A phenylalanine on one helix of the target, a response regulator receiver domain-containing protein, was the most distinctive residue of the site. With a nearby leucine and methionine, it formed a nonpolar patch bordered by polar and charged side chains.

Target sequence: MTRSAVLVVEDDFLIRMQAADMVEAAGFHSIEAGNADDAIAILETRDDIRVIFTDIQMPGSIDGLRLVHVVRHRWPPIAIIATSATDVTLHDLPAGGHFIAKPYSLADVGMHLRQVTADQ

Starting 70-residue minibinder: QLSIEDIKAKFKEFLRFMRENYGDAYFDGELNALEDESVESFAEQYAGMTEEEAEEEFRRLFRRFLRKLA

Here is the predicted structure of the unmutated complex.
């Protein structure tokens, strides 16, 4: 009934603000978390999240990758789009995860969101 | 509570972010003019705000800037 929700996980306020705006501009509802623990808490209380769009190089980069694996395990239908300034951890993504290199554009975000939600 | 100096620093960081992410030669000129005009006014108007309040103001400014780009 409502737009599909995208959970945006990013610890830097300005980057998170930009990402959420891009998600909204692409036609999706954005929900924000500043860290992995808040992201998990949100996932436990909502049933309308279809995509997680997360920085995997947040401070404590293990937390970003851990979040992705936790989401794949506990909420397997949720699509994963990871973003990073480098590609050094790409092979650690779960199967089927999407990747967008920083810096990303609205066109990049929109294309990936449309791709992952078309498969749902 | 944020001091006047904290607010000035955050506003300059915001403008730097906008320049790095949305700037070109023409847009950079507009950002420089806004910084000169707005930093003192912004700090005076919003002295004492919480970090959460400052973030909300920066979201409002961000959306206003994006409308000018369209």
């Amino acid at each position: 009934m409502t737009r599909s929700a995208v959970l945006v996980v990013e610890d830097d306020f300005l980057i998170r603000m930009q990402a959420a705006d891009m998600v909204e501009a692409a036609g999706f509802h954005s929900i924000e978390a500043g860290n992995a623990d808040d992201a998990i808490a949100i996932l436990e209380t909502r049933d309308d999240i279809r995509v997680i769009f997360t920085d995997i190089q947040m401070p404590g980069s293990i937390d970003g990758l851990r979040l992705v694996h936790v989401v794949r395990h506990r909420w397997p239908p949720i699509a994963i789009i990871a973003t990073s300034a480098t590609d050094v951890t790409l092979h650690d993504l779960p199967a089927g995860g999407h990747f967008i290199a920083k810096p990303y554009s609205l066109a990049d975000v929109g294309m990936h969101l449309r791709q992952v939600t078309a498969d749902q | 509570q944020l001091s006047i100096e904290d607010i000035k620093a955050k506003f300059k960081e915001f403008l730097r972010f906008m320049r790095e992410n949305y700037g070109d030669a023409y847009f950079d000129g507009e950002l420089n003019a806004l910084e000169d005009e707005s930093v003192e006014s912004f700090a005076e108007q919003y002295a004492g705000m919480t970090e959460e309040e400052a973030e909300e103001e920066f979201r409002r400014l961000f959306r206003r800037f994006l409308r000018k780009l369209a």

The binder's first helix met target Leu14, Ile15 and Gln18, while its fourth covered target Phe13 and Met17 and reached Gln18, Asp21 and Glu32. Nothing was measured experimentally, and all structures and binding effects were computational predictions. Every replacement was made in the binder, on the best design so far.

## Candidate 1

The replacements were glutamate 55 to aspartate, phenylalanine 58 to tryptophan and phenylalanine 62 to valine, all in the fourth helix. Glu55 and Phe58 had rested against target Phe13, and Phe62 against target Met17, Gln18 and Asp21. The candidate was predicted to greatly underperform the starting design. It had no reliable bound structure, possibly because valine covered too little surface or tryptophan crowded the site.

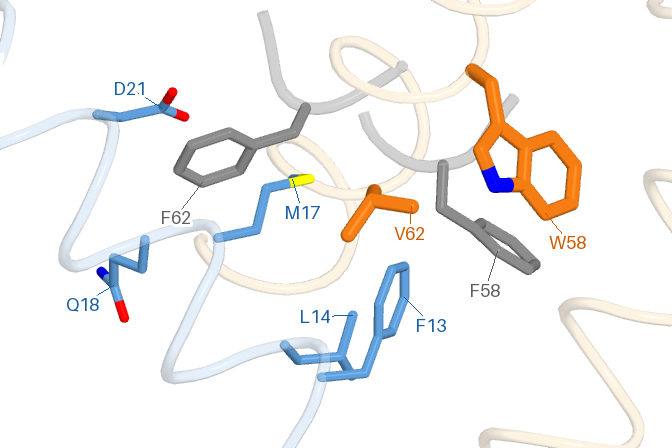
Phenylalanine 62 to valine and phenylalanine 58 to tryptophan (old side chains gray, new orange) near target Phe13, Met17 and Gln18 (blue). Only one of the repeated predictions is pictured each time, with dashes for its possible hydrogen bonds; some don't hold up in repeat predictions, and the text doesn't count them.

## Candidate 2

Glutamate 55 to methionine, beside target Phe13, accompanied phenylalanine 62 to isoleucine, over target Met17, Gln18 and Asp21. Together they were a large setback for predicted binding. The binder's placement became uncertain, and branched isoleucine may have substituted poorly for a flat ring.

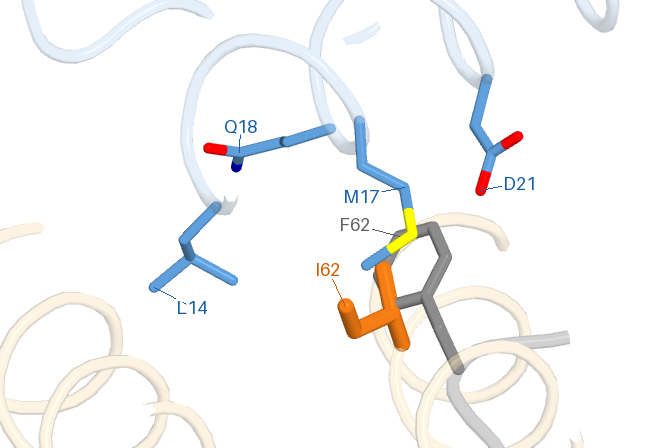
Phenylalanine 62 to isoleucine near target Met17, Gln18 and Asp21.

## Candidate 3

The same contacts were altered by glutamate 55 to methionine and phenylalanine 62 to glutamate. With these applied, computed binding fell sharply. No dependable complex emerged, perhaps because the new carboxylate repelled target Asp21.

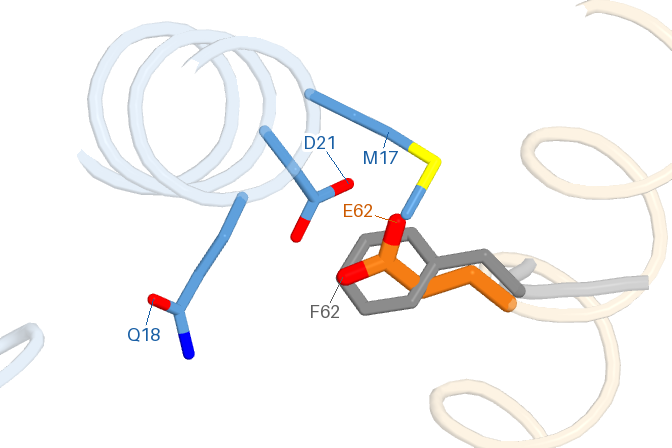
Phenylalanine 62 to glutamate, overlaid on the earlier pose, near target Met17, Gln18 and Asp21.

## Candidate 4

Asparagine 21 to aspartate and tyrosine 22 to glutamate changed the first helix, where Asn21 had grazed target Gln18 and Tyr22 had hydrogen-bonded to it. Modelled binding got far worse. The interface was unresolved, and adjacent negative charges may have suited the glutamine less than neutral hydrogen-bonding groups.

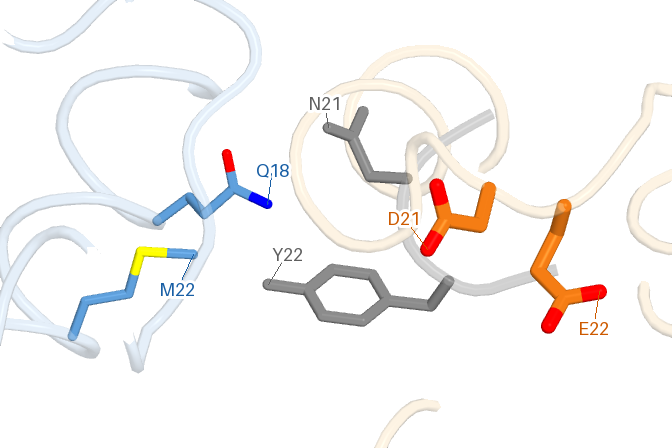
Tyrosine 22 to glutamate and asparagine 21 to aspartate, overlaid on the earlier pose, near target Gln18 and Met22.

## Candidate 5

This candidate combined glutamate 13 to isoleucine, asparagine 21 to lysine and glutamate 55 to arginine. The original residues had touched target Leu14, Gln18 (lightly) and Phe13, respectively. Its predicted binding fell far short of the starting design's. No clear pose formed, and repulsion between binder Arg55 and target Arg16 was one possible cause.

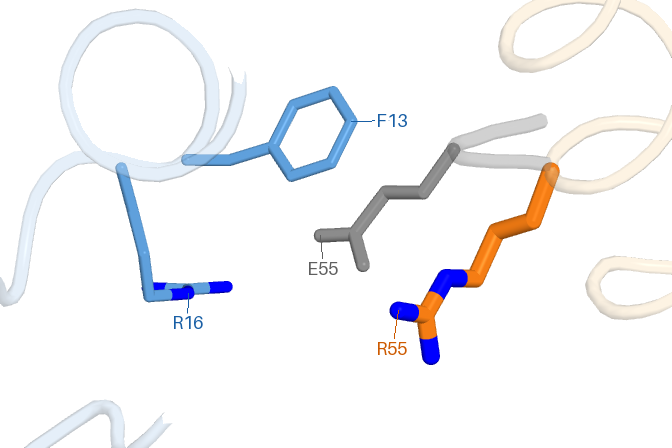
Glutamate 55 to arginine, overlaid on the earlier pose, near target Phe13 and Arg16.

## Candidate 6

Phenylalanine 14 to isoleucine changed a residue that had brushed target Leu14 and Met17. Glutamate 55 to alanine and phenylalanine 62 to leucine altered the contacts around target Phe13 and Met17. The set was a major loss for predicted binding. It could not be placed reliably, plausibly because three smaller side chains left gaps.

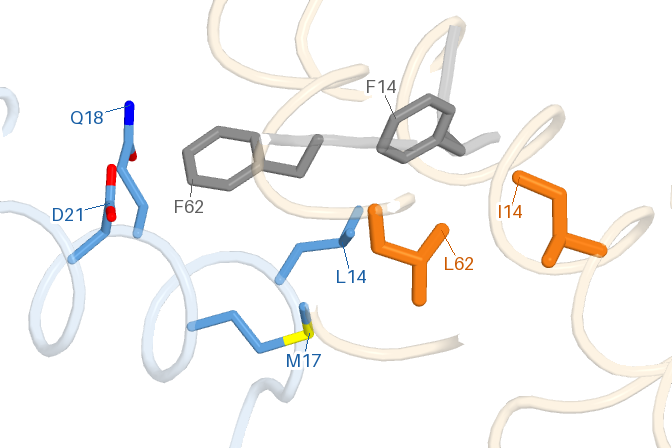
Phenylalanine 62 to leucine and phenylalanine 14 to isoleucine near target Leu14, Met17 and Gln18.

## Candidate 7

Phenylalanine 14 to tyrosine, near target Leu14, joined tyrosine 22 to valine and phenylalanine 62 to leucine, both at contacts with target Gln18. Under these changes, expected binding dropped steeply. The pose was indeterminate, and valine's inability to make a side-chain hydrogen bond may have contributed.

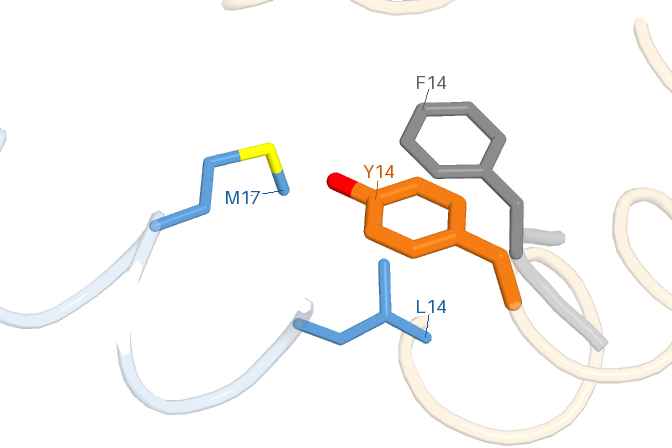
Phenylalanine 14 to tyrosine, overlaid on the earlier pose, near target Leu14 and Met17.

## Candidate 8

The replacements were glutamate 55 to aspartate, arginine 59 to glutamine and phenylalanine 62 to tyrosine, along the face covering target Phe13 and Met17. Arg59 had also formed a salt bridge with target Glu32, despite lying near positively charged target Arg16. Predicted binding became much weaker. No trustworthy structure resulted, possibly because neutral glutamine could not keep the salt bridge.

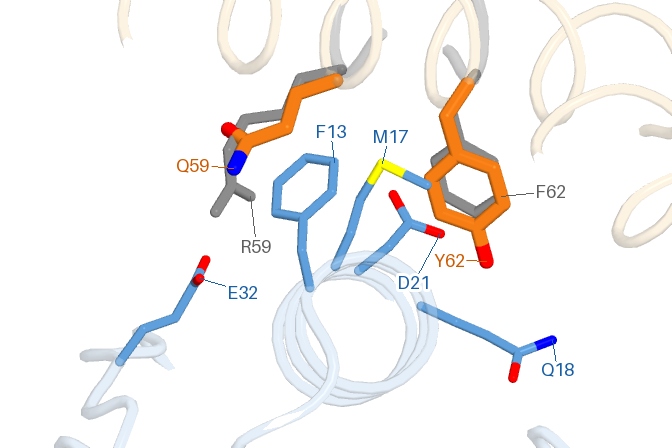
Arginine 59 to glutamine and phenylalanine 62 to tyrosine, overlaid on the earlier pose, near target Phe13, Met17 and Glu32.

## Candidate 9

Glutamate 55 to aspartate and phenylalanine 62 to isoleucine changed the same face, alongside leucine 66 to arginine, where the leucine had skimmed target Asp21. The candidate trailed far behind the starting design in computed binding. Its contacts were undefined, and any attraction between the arginine and target Asp21 apparently did not offset the other changes.

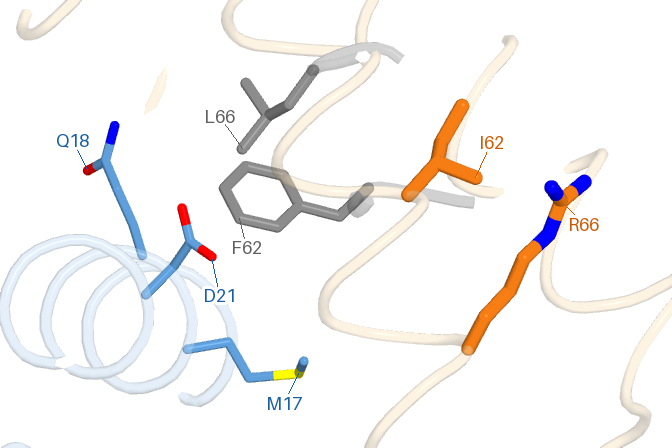
Phenylalanine 62 to isoleucine and leucine 66 to arginine near target Met17, Gln18 and Asp21.

## Candidate 10

This candidate combined glutamate 13 to arginine, phenylalanine 58 to isoleucine and phenylalanine 62 to tyrosine. Glu13 had touched target Leu14, Phe58 target Phe13, and Phe62 target Met17, Gln18 and Asp21. The combination was an improvement for predicted binding, and all three replacements were carried forward.

Binder Arg13 kept the contact with target Leu14 and formed a salt bridge with target Asp12. Ile58 reached target Met17 as well as Phe13, Tyr62 preserved the ring's contacts, and the binder's unchanged Arg63 gained a salt bridge with target Asp21. Better charge pairing around a well-covered nonpolar patch was a likely explanation, although no single replacement could be credited.

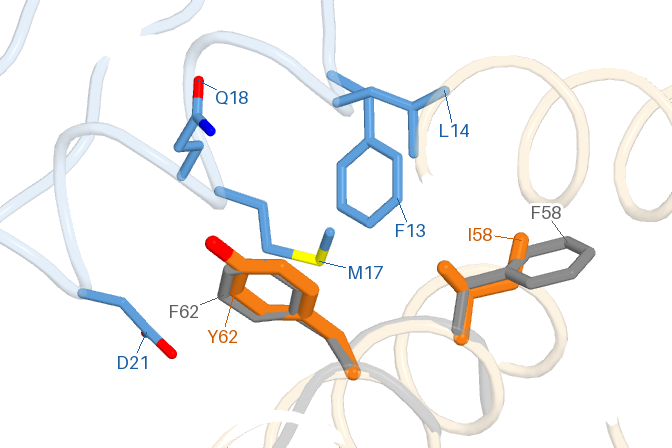
Phenylalanine 62 to tyrosine and phenylalanine 58 to isoleucine near target Phe13, Met17, Gln18 and Asp21.

## Candidate 11

The replacements were phenylalanine 17 to leucine, tyrosine 62 to leucine and arginine 63 to alanine. Phe17 had lain against target Leu14 and Gln18, and both other residues had contacted target Asp21. With these applied, modelled binding fell far below that of candidate 10. No convincing pose remained, perhaps reflecting the joint removal of two rings and a charge.

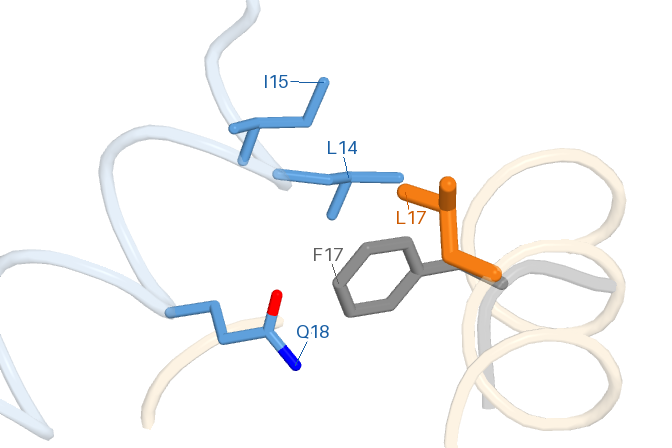
Phenylalanine 17 to leucine, overlaid on the earlier pose, near target Leu14, Ile15 and Gln18.

## Candidate 12

Phenylalanine 17 to methionine, over target Leu14 and Gln18, accompanied glutamate 55 to asparagine, beside target Phe13. Predicted binding got worse. The asparagine still touched target Phe13, but the methionine kept only target Leu14. Binder Tyr22 lost its hydrogen bond to target Gln18, which suggested that weaker engagement of this glutamine outweighed a new contact between binder Phe14 and target Met17.

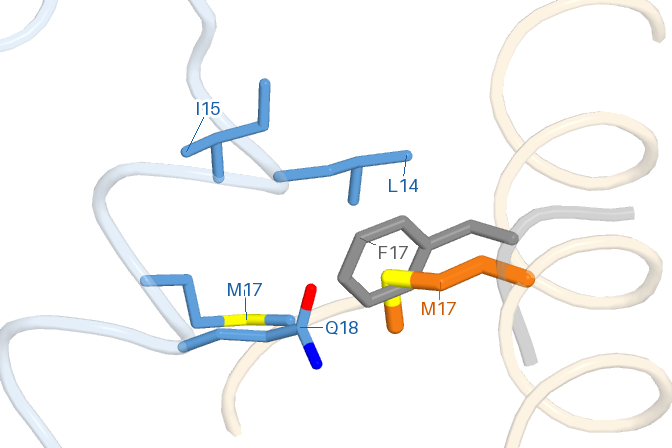
Binder phenylalanine 17 to methionine near target Leu14, Ile15, Met17 and Gln18.

## Candidate 13

Phenylalanine 17 to tryptophan, glutamate 55 to glutamine and arginine 63 to serine altered contacts with target Leu14 and Gln18, Phe13, and Asp21, respectively. The candidate was predicted to perform far below the best design so far. Its position on the target was uncertain, and the larger ring may not have fitted.

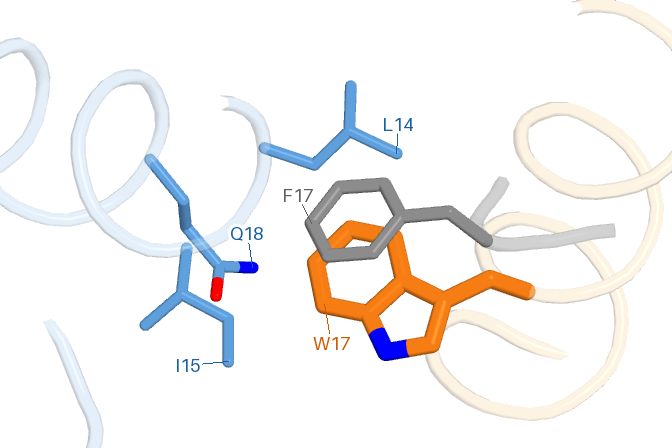
Phenylalanine 17 to tryptophan, overlaid on the earlier pose, near target Leu14, Ile15 and Gln18.

## Candidate 14

Arginine 13 to isoleucine and phenylalanine 14 to tryptophan, both against target Leu14, came with tyrosine 62 to phenylalanine, over target Met17, Gln18 and Asp21. They were a severe setback for computed binding. No interface could be assigned, with tryptophan's bulk or removal of the charge facing target Asp12 as plausible causes.

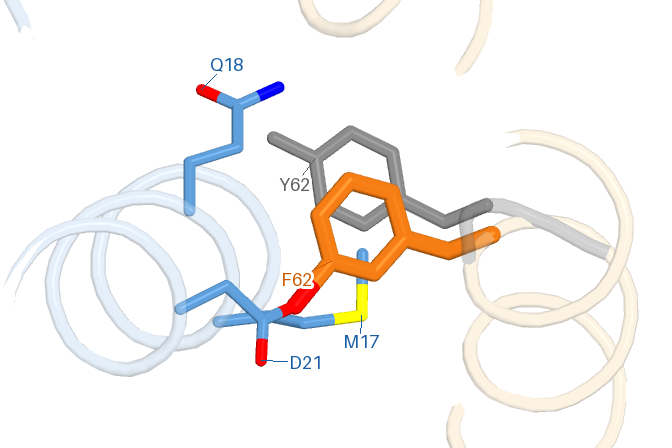
Tyrosine 62 to phenylalanine near target Met17, Gln18 and Asp21.

## Candidate 15

The replacements were arginine 13 to leucine, glutamate 55 to tyrosine and tyrosine 62 to glutamine, at positions facing target Asp12, Phe13 and Met17, respectively. Once they were made, expected binding declined sharply. The complex was poorly defined, possibly because a salt bridge and the ring at position 62 were removed together.

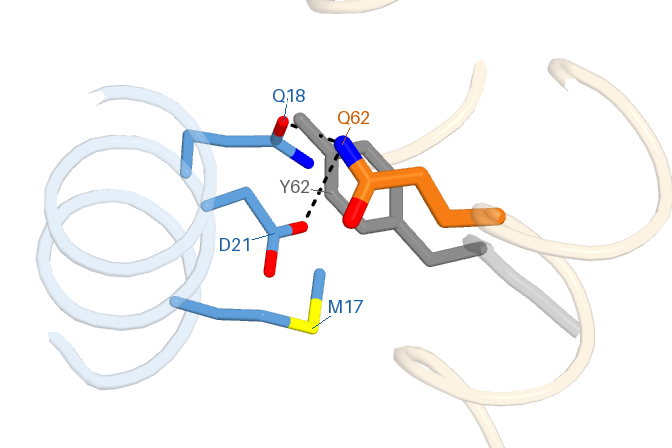
Tyrosine 62 to glutamine near target Met17, Gln18 and Asp21.

## Candidate 16

Asparagine 21 to aspartate was paired with arginine 59 to phenylalanine. Asn21 had by now hydrogen-bonded to target Gln18, while Arg59 spanned target Phe13, Met17 and Glu32. For this pair, predicted binding got far worse. No reliable pose was found, and the added net negative charge probably suited the acidic border poorly.

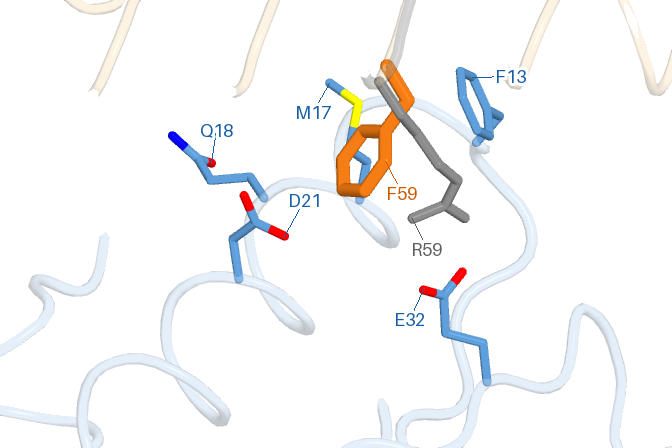
Arginine 59 to phenylalanine, overlaid on the earlier pose, near target Phe13, Met17 and Glu32.

## Candidate 17

Phenylalanine 14 to tyrosine, phenylalanine 17 to aspartate and asparagine 21 to tyrosine changed the face that had met target Leu14 and Gln18. In the prediction, the candidate greatly underperformed the best design so far. Its contacts were unresolved, and placing a carboxylate against nonpolar target Leu14 was probably costly.

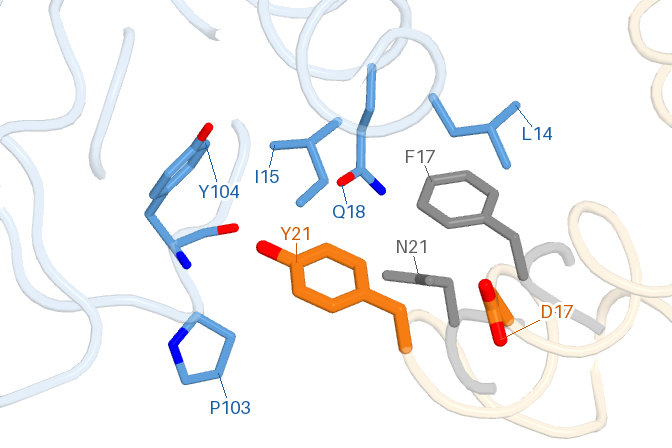
Asparagine 21 to tyrosine and phenylalanine 17 to aspartate, overlaid on the earlier pose, near target Leu14, Ile15 and Gln18.

## Candidate 18

Isoleucine 7 to valine and tyrosine 46 to glycine changed residues without consistent target contacts, while tyrosine 62 to phenylalanine changed the ring over target Met17, Gln18 and Asp21. The set was roughly neutral for predicted binding and was not kept. Phe62 retained those contacts, and the other two positions stayed off the interface. Binder Asn21 lost its hydrogen bond and Arg63 its salt bridge, suggesting that neither these nor the hydroxyl at position 62 was essential.

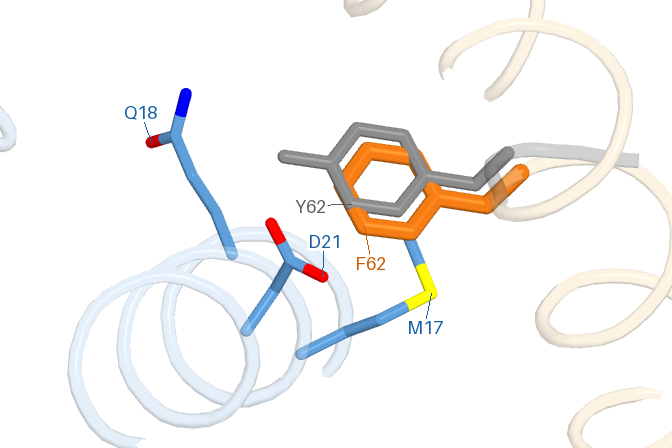
Tyrosine 62 to phenylalanine beside target Met17, Gln18 and Asp21.

## Candidate 19

Glutamine 1 to serine, at the amino terminus, accompanied glutamate 51 to leucine, in the fourth helix. Neither original residue had made lasting contact with the target. With both applied, predicted binding went up, and they were kept. The new residues also stayed off the interface, although binder Phe14 gained contact with target Met17. Direct contacts did not explain the gain, which may have been indirect.

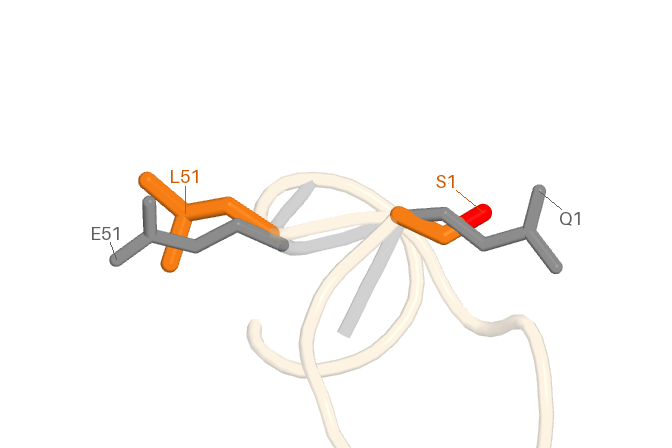
Glutamine 1 to serine and glutamate 51 to leucine, with no target residue close enough to be drawn.

## Final design and target preferences

Candidate 19 was the best design overall, with far better predicted binding than the start. It carried glutamine 1 to serine, glutamate 13 to arginine, glutamate 51 to leucine, phenylalanine 58 to isoleucine and phenylalanine 62 to tyrosine, and its interface was modelled with confidence.

Final sequence: SLSIEDIKAKFKRFLRFMRENYGDAYFDGELNALEDESVESFAEQYAGMTLEEAEEEIRRLYRRFLRKLA

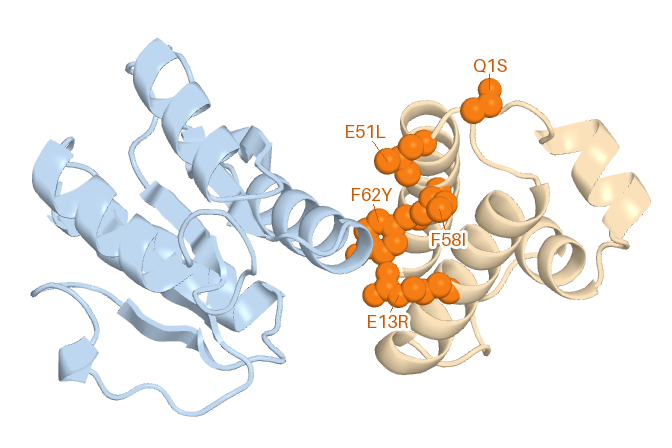
The final complex, with the target pale blue, the binder pale orange and side chains differing from the start as orange spheres.

The predictions favored nonpolar cover for target Phe13, Leu14 and Met17, supplied by binder Phe14, Phe17, Ile58 and a tyrosine or phenylalanine at position 62, with Glu55 alongside. At the border, they favored binder Arg13 and Arg59 opposite target Asp12 and Glu32, and neutral hydrogen-bonding residues, binder Asn21 and Tyr22, at target Gln18. They disfavored candidates with a nonaromatic residue at position 62, a replacement of Phe14, Phe17 or Arg59, or acidic side chains facing target Gln18 and Asp21. Because replacements always came in groups, each of these positional preferences remained an inference.